A minibinder against lactoylglutathione lyase

The target is a lactoylglutathione lyase from Bacillota, or possibly one domain of it. Its site is a stretch of β-strands and their adjoining loops, where aliphatic and aromatic side chains lie among charged and polar ones. The binder is a largely helical protein of 93 residues.

Target sequence: MGIIDGKTICQVALVVKDLDKTVEEYAKLFGVPKPEAFRVPEESVAHTQFKGAPSKTRARLAVFDLGQVVLEITEPDEEPSSWKDFLEKNGDGIHHIAFMTDDRDAAVKYFEKNDMPVRHYGEYEGGNYTVFDSKEKLGTFVQVKYEPKK

Starting binder sequence: SFLRPLSPEGRAVKRKELRETGRSDELMQRILDELAKDPALRAHREALRRAYAAFARDPQDDAAGDALLEALRKAAEKGVNVRNLTAPFFYRP

The two are predicted to dock like this:
Amino acid sequence: MGIIDGKTICQVALVVKDLDKTVEEYAKLFGVPKPEAFRVPEESVAHTQFKGAPSKTRARLAVFDLGQVVLEITEPDEEPSSWKDFLEKNGDGIHHIAFMTDDRDAAVKYFEKNDMPVRHYGEYEGGNYTVFDSKEKLGTFVQVKYEPKK
Amino acid sequence: SFLRPLSPEGRAVKRKELRETGRSDELMQRILDELAKDPALRAHREALRRAYAAFARDPQDDAAGDALLEALRKAAEKGVNVRNLTAPFFYRP
């Protein structure tokens, strides 16, 4: 059984310079109303880490629920983050694909052993997400999301 | 999941955000307008309208804030367009 047992991509995530412009274009493309933009939580809630250091990023995002997958679009702010680093190096583009995991510790151990260490980490109500430094080996960053059942 | 109920701590955070965006009647009207596109959702639309009116009368009433969040969550179950509009309250990557 592989480290990513769920075989469904749950999210494709873009990083862009101008969230409002991009969201408007996707809304036109899909024929749907423009989604409402919002920010990642404050550091005290998100506990965001980038390359092992805390970050106060309040990046803006918007989402399109496409049924099988969510299209997430993020506009970084000036604080350190995987999104800001990506945008500076690549311009607008696909930042990551995401999977759910039932065992975050095993995923982290596997990715670290394979020279794909944790790049970016954040928390949300009910879970967390971890972005691995996988672009060279896997063609994009891979994110796992872990939501413990209680 | 995108629509999971908020914890007590999560509700407190979102009640505070509702009070700070209370002047954002535009978002609520957008949600109401989206619900209005389907006559089968009339009851959901009316429930949301009533909950928002009650919240607006007393934004510091935690019960009113919780009722509004629940009306928004139930509306979000009714279609993808409403879910995308309510993401500020309920999106969990």
């Amino acid at each position: 059984m592989g480290i990513i047992d769920g075989k469904t991509i749950c999210q494709v995530a873009l990083v862009v310079k101008d969230l409002d412009k991009t969201v408007e274009e996707y809304a036109k493309l899909f024929g749907v109303p423009k989604p409402e933009a919002f920010r990642v939580p404050e550091e005290s809630v998100a506990h965001t880490q980038f390359k092992g250091a805390p970050s106060k990023t309040r990046a803006r995002l918007a989402v399109f629920d496409l049924g099988q997958v969510v299209l997430e679009i993020t506009e970084p702010d000036e604080e350190p983050s995987s999104w800001k680093d990506f945008l500076e190096k690549n311009g607008d583009g696909i930042h990551h694909i995401a999977f759910m995991t039932d065992d975050r510790d095993a995923a982290v151990k596997y990715f670290e052993k394979n020279d794909m260490p944790v790049r970016h980490y954040g928390e949300y109500e009910g879970g967390n997400y971890t972005v691995f430094d996988s672009k060279e080996k896997l063609g994009t960053f891979v994110q796992v999301k872990y939501e413990p059942k209680k | 999941s995108f629509l999971r109920p908020l914890s007590p701590e999560g509700r407190a955070v979102k009640r505070k955000e509702l009070r700070e965006t209370g002047r954002s009647d535009e978002l609520m009207q957008r949600i109401l307008d989206e619900l209005a596109k389907d006559p089968a959702l009339r009851a959901h639309r009316e429930a949301l309208r009533r909950a928002y009116a009650a919240f607006a009368r007393d934004p510091q009433d935690d019960a009113a804030g919780d009722a509004l969040l629940e009306a928004l969550r139930k509306a979000a179950e009714k279609g993808v367009n409403v879910r995308n509009l309510t993401a500020p309250f309920f999106y969990r990557p």

All binding outcomes here are computed from predicted structures, and nothing is measured. Each mutant is compared with its parent sequence, the best design up to that point. Substitutions and numbered positions always belong to the binder, and target residues are marked as such.

The first mutant combines N to E at position 84 with Y to M at position 91. N84, in helix 5, rests against target P35 and F64 and hydrogen-bonds to the backbone of target D65. Y91, in the C-terminal loop, hydrogen-bonds to target Q11 and E72 and lies against target F38, L61, V63 and V70. Checked in silico, the pair looks like a severe downgrade, and no reliable binding pose emerges. Methionine lacks tyrosine's ring and hydroxyl, and glutamate brings a negative charge near target D65, so either could be responsible.

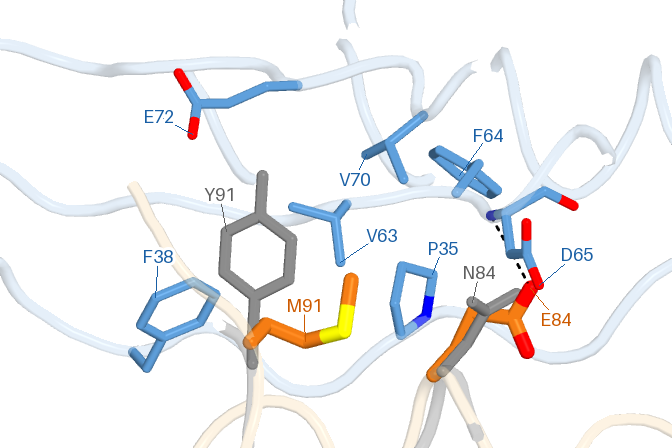
Y to M at position 91 and N to E at position 84, with old side chains in gray, new ones in orange, and target residues including F38, D65 and E72 in blue. Here and below, any dashes link polar atoms that lie close in one sampled model; the text goes by what most predictions agree on, which may be fewer bonds.

P to V at position 93 alters the terminal residue, which touches target Y124 and hydrogen-bonds through its backbone to target K145. The substitution yields a binder predicted to be about equivalent to the parent sequence, and is not kept. Valine retains the bond to target K145, adds a backbone bond to target Q11, and trades target Y124 for L61 and Y129. One set of nonpolar contacts apparently serves as well as the other.

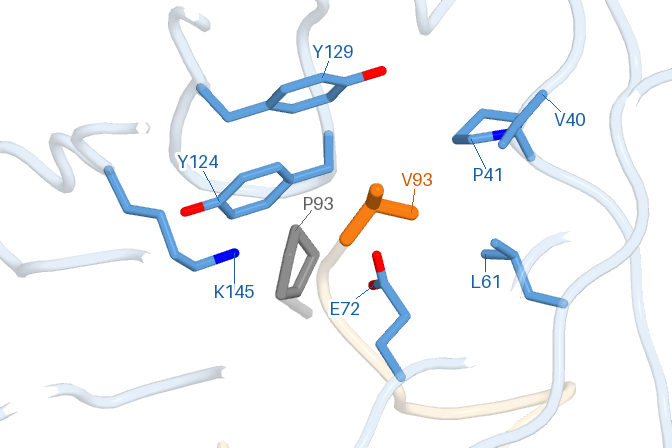
P to V at position 93, with target L61, Y124, Y129 and K145.

The next mutant has F to L at position 2, N to L at position 84 and P to N at position 88. F2, in the N-terminal loop, touches target V63. In helix 5, N84 bonds to the backbone of target D65 and P88 sits against target E36 and F38. Together these substitutions give a predicted affinity that is badly compromised, and the binder cannot be placed with confidence. Leucine cannot make asparagine's side-chain hydrogen bond, although altered packing at the other two positions may matter as much.

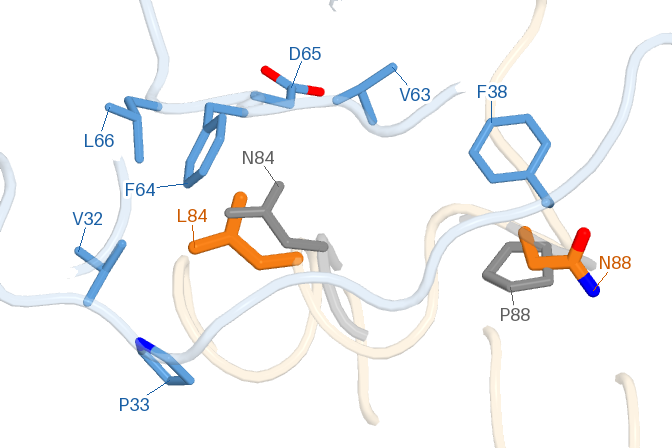
N to L at position 84 and P to N at position 88, near target F38, F64 and D65.

E to Q at position 34 removes a charge from a helix 2 residue that only grazes target P33. The mutant shows essentially unchanged binding in the model and is set aside. Glutamine makes the same marginal contact, suggesting that this charge matters little.

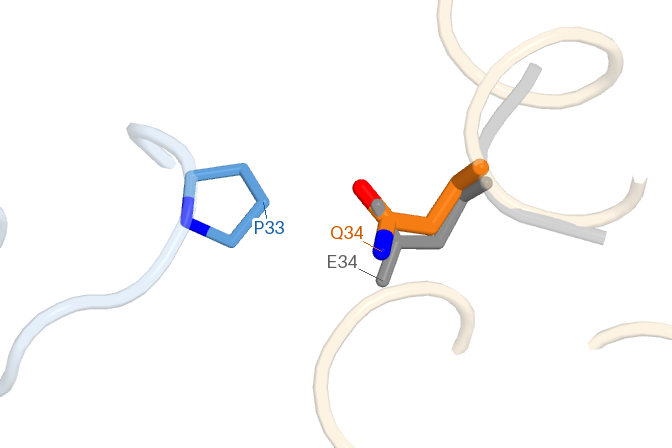
E to Q at position 34, beside target P33.

L to S at position 6, E to D at position 34 and N to D at position 81 are tried together. The loop residue L6 brushes target E125, E34 brushes target P33, and N81 in helix 5 rests against that same proline. By computation this is a major downgrade, with no dependable pose. A new negative charge on helix 5, which faces acidic target residues, is one possible cause, but the three effects cannot be separated.

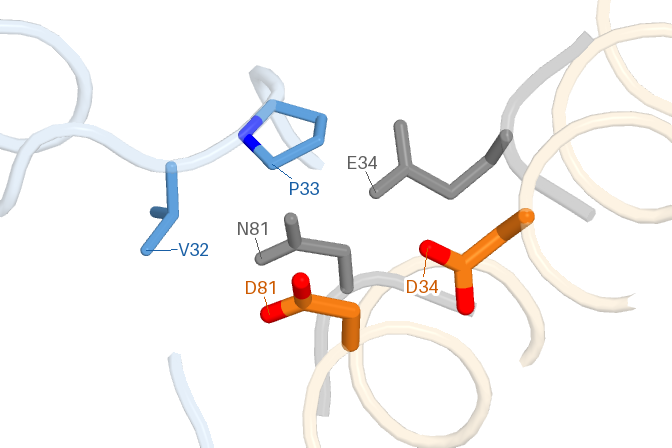
N to D at position 81 and E to D at position 34, with target V32 and P33.

Another mutant joins N to F at position 84, P to A at position 88 and P to V at position 93. N84 meets target P35, F64 and D65, P88 meets target E36 and F38, and P93 meets target Y124 and K145. The combination yields a much looser predicted binder, whose placement is uncertain. Because the valine is tolerated alone, suspicion falls on helix 5, where phenylalanine adds bulk and forfeits a side-chain hydrogen bond, and alanine offers less surface than proline.

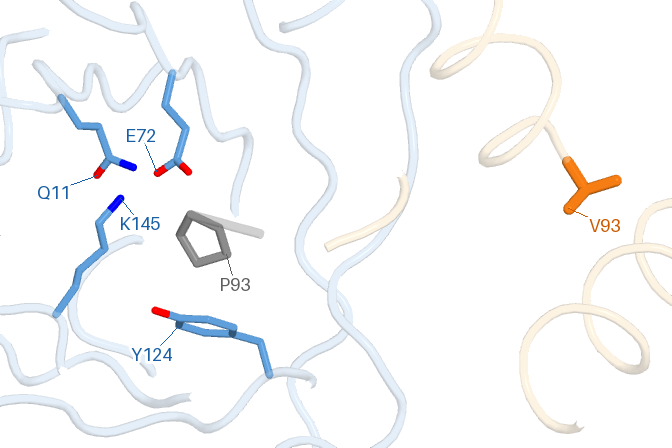
P to V at position 93, with the mutant laid onto the earlier design's pose beside target Q11, E72, Y124 and K145.

R to N at position 92 replaces a C-terminal loop residue that leans on target Y124. Introduced into the binder, it gives an improved predicted affinity, and this mutant becomes the parent sequence. N92 still touches target Y124, and its backbone now hydrogen-bonds to target K145. Elsewhere, binder P93 reaches target Y129, while binder R23 gains a salt bridge with target E36 and a hydrogen bond to the backbone of target A37. A shorter, neutral side chain may let the tail settle nearer the positively charged lysine.

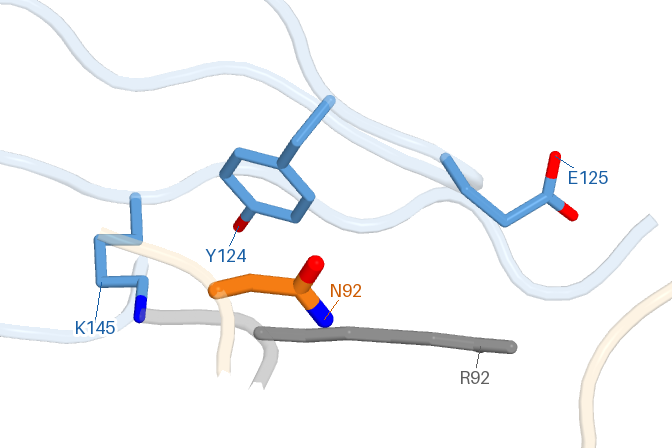
R to N at position 92, with target Y124, E125 and K145.

S to G at position 1 is paired with L to M at position 85. S1 has no stable contact, and L85 in helix 5 only skims target K34 and E36. The mutant shows better predicted binding, and both substitutions pass into the parent sequence. M85 lies against target P33, G1 lightly touches target E147, and binder N84 gains a backbone-to-backbone hydrogen bond with target E36. Flexible, unbranched methionine may seat the helix more closely on the target loop, though the glycine could also contribute.

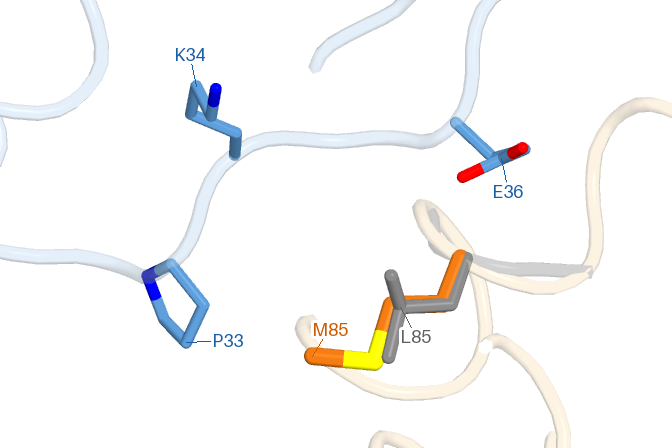
L to M at position 85, with target P33, K34 and E36.

K to F at position 14 and D to E at position 62 accompany N to A at position 81. K14 in helix 1 and D62 in helix 4 make no lasting contact, whereas N81 touches target P33. Checked in silico, the set looks like a downgrade. A81 still touches that proline, but binder P93 loses target Y129. Alanine may fill the space less well, though the contacts do not show which substitution disturbs the tail.

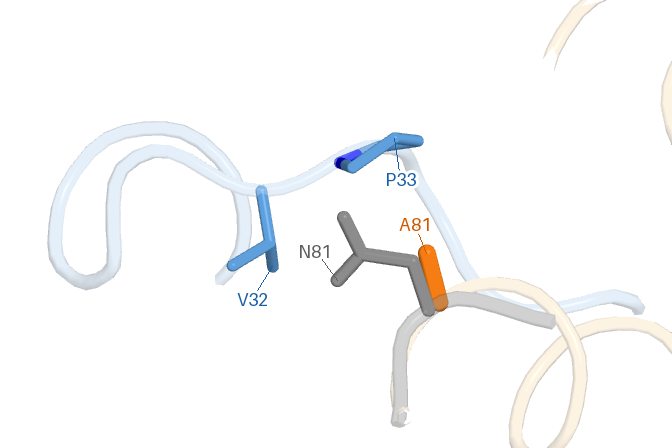
N to A at position 81, beside target V32 and P33.

R to G at position 23 removes the helix 2 side chain that forms a salt bridge with target E36. It yields a binder modelled as roughly equal to the parent sequence, which stays as it is. G23 has no persistent contact, while the backbone of binder P93 gains a hydrogen bond to target Q11. The salt bridge seems dispensable, perhaps because binder R30 also pairs with target E36.

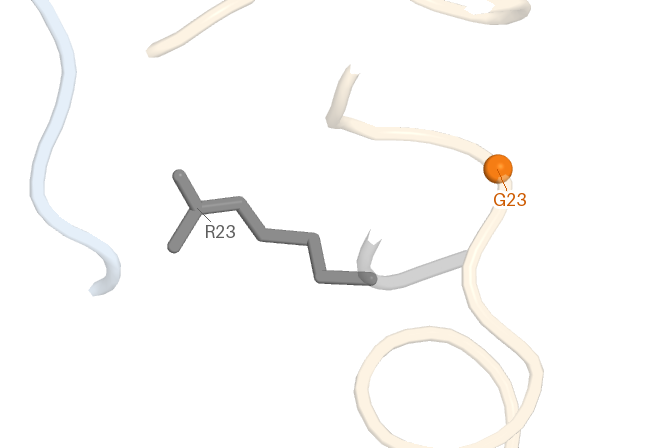
R to G at position 23, with the old binder laid onto the new pose and no target residue near enough to draw.

A to Q at position 12 changes a helix 1 residue that does not engage the target. With this substitution the computed affinity is conserved, and the parent sequence is retained. Glutamine finds no steady partner either, as expected away from the interface.

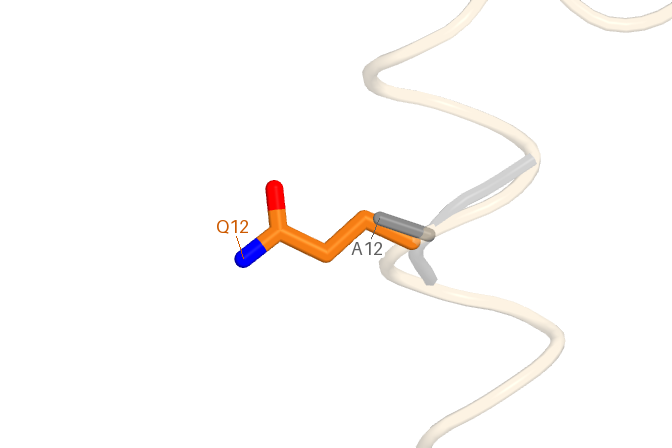
A to Q at position 12, with no target residue close enough to show.

The next combination is F to L at position 2, E to S at position 9 and R to E at position 23. In the parent sequence F2 lies against target V63, D65 and V70, E9 in helix 1 has no regular partner, and R23 pairs with target E36. The mutant shows poorer predicted binding. L2 and E23 both lose hold of the target, S9 just reaches target E125, and binder E20 comes close to the like charge of target E42. Since glycine at position 23 is tolerated, lost aromatic packing or acidic repulsion is a likelier cause than the missing salt bridge.

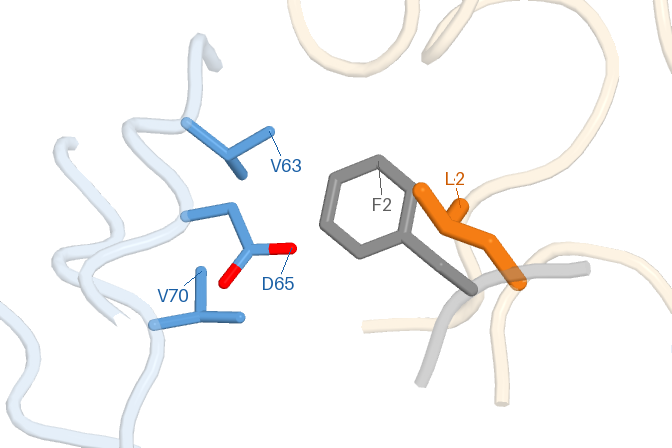
F to L at position 2, with target V63, D65 and V70.

R to D at position 23, A to I at position 87 and P to A at position 93 span three parts of the interface. R23 pairs with target E36, A87 in helix 5 sits against target F38, and P93 contacts target Y124, Y129 and K145. In the calculation this looks like a steep downgrade, leaving no well-defined complex. Isoleucine may crowd target F38, aspartate may repel target E36, and alanine may cover the tyrosines poorly.

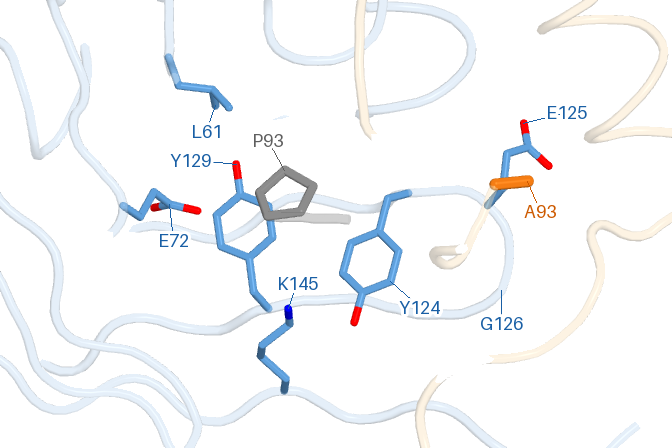
P to A at position 93, with the mutant laid onto the earlier design's pose near target Y124, Y129 and K145.

R to A at position 23 and N to E at position 81 replace partners of target E36 and P33, respectively. Applied to this binder, they yield a looser predicted complex. A23 loses contact, while E81 touches target V32 and P33. Binder R4 gains packing and a hydrogen bond at target G126, and binder V13 meets target V45. These added contacts do not explain the decline, but the tolerance for glycine at position 23 points tentatively to the glutamate.

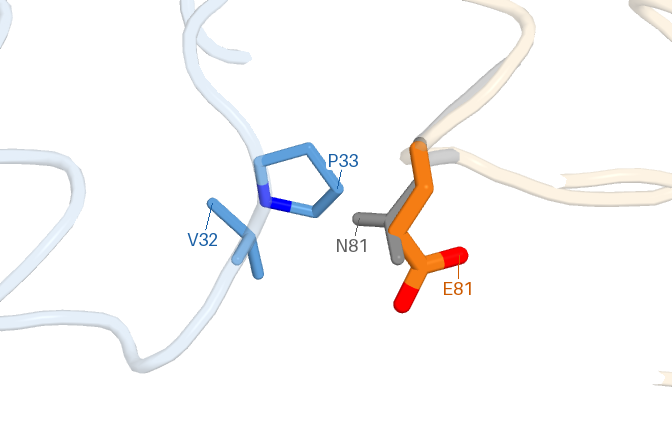
N to E at position 81, beside target V32 and P33.

A to I at position 87 returns, now with N to G at position 92. A87 faces target F38, and N92 contacts target Y124 and K145. The two substitutions give an expected affinity that is greatly compromised, without a credible pose. Both mutants containing I87 fare this way, which fits a space too tight for a branched side chain. Isoleucine is never tested alone, however, and glycine could also slacken the tail.

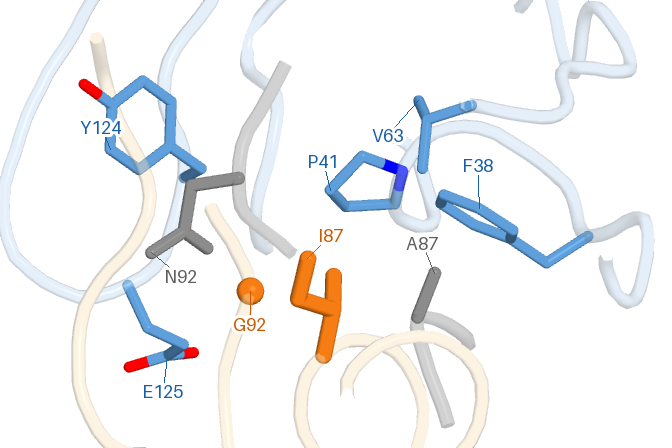
A to I at position 87 and N to G at position 92, with the mutant laid onto the earlier design's pose near target F38, V63 and Y124.

P to D at position 5, M to K at position 85 and Y to N at position 91 come together. The loop residue P5 has no consistent contact, M85 rests on target P33, and Y91 lies among target F38, L61, V63 and V70 while bonding to target Q11 and E72. The mutant shows far poorer modelled binding and has no trustworthy pose. Asparagine is probably too short and polar to replace the tyrosine, and lysine puts a charge at a nonpolar contact.

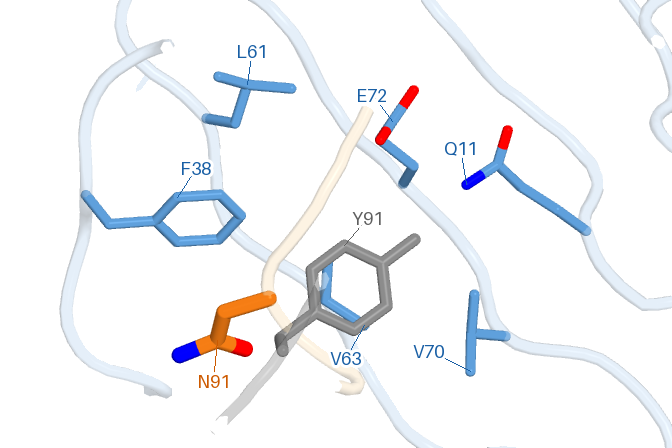
Y to N at position 91, among target Q11, F38, L61, V63, V70 and E72.

L to G at position 3 and R to G at position 4, both in the N-terminal loop, are combined with E to R at position 26 in helix 2. Of the old residues only R4 holds the target, through packing and a salt bridge with target E147. Checked in silico, the mutant looks like an upgrade, and it becomes the parent sequence. None of the new residues touches the target steadily, so direct contacts do not account for the gain. The glycines might relax the loop, or R26 might suit the acidic target surface at a distance.

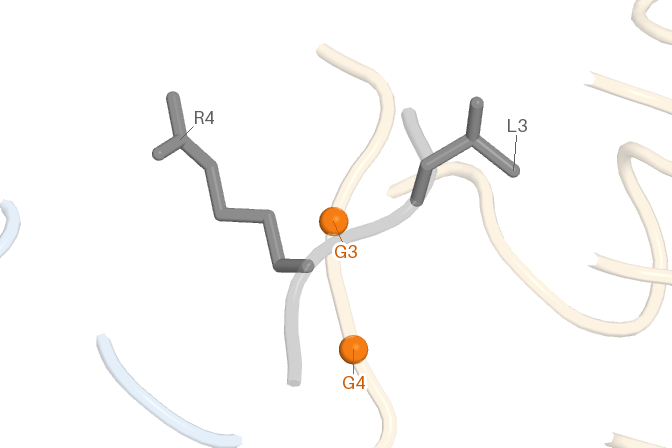
R to G at position 4 and L to G at position 3, with the old binder laid onto the new pose and no target residue within drawing range.

This mutant is the best design overall and is predicted to bind far better than the starting sequence. It carries S to G at position 1, L to G at position 3, R to G at position 4, E to R at position 26, L to M at position 85 and R to N at position 92.

Final binder sequence: GFGGPLSPEGRAVKRKELRETGRSDRLMQRILDELAKDPALRAHREALRRAYAAFARDPQDDAAGDALLEALRKAAEKGVNVRNMTAPFFYNP

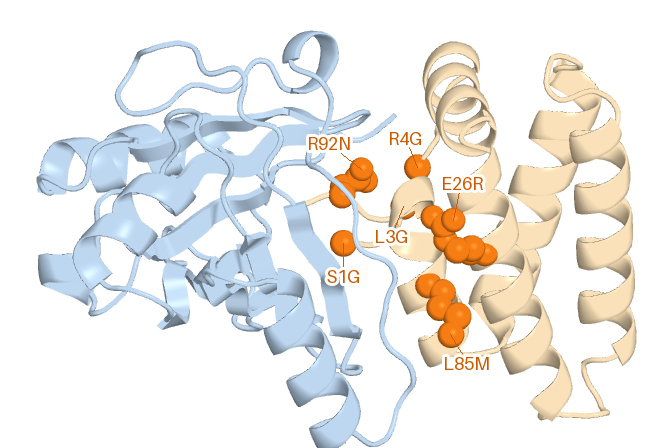
The whole final complex, with the target in pale blue, the binder in pale orange and side chains that differ from the start as orange spheres.

Against this target, the predictions favor an interface carried by binder helix 5 and the C-terminal tail. Tyrosine suits position 91, providing a ring for the nonpolar strand surface and hydrogen bonds to target Q11 and E72. Along the helix, the preferred residues are neutral asparagines at positions 81 and 84, a flexible nonpolar methionine at 85, a small alanine at 87 and proline at 88. Asparagine is favored over arginine at position 92, and either proline or valine serves at 93. Support comes from binder F2 against target V63, binder S7 at target E125 and binder R30 at target E36, whereas the salt bridges from positions 4 and 23 appear expendable.

The predictions disfavor mutants that replace binder Y91 or N84, enlarge A87, remove the ring of F2, or put an acidic side chain at position 23 or 81. These cautions, like the preference for M85, rest on combined substitutions, so the share of each remains an inference.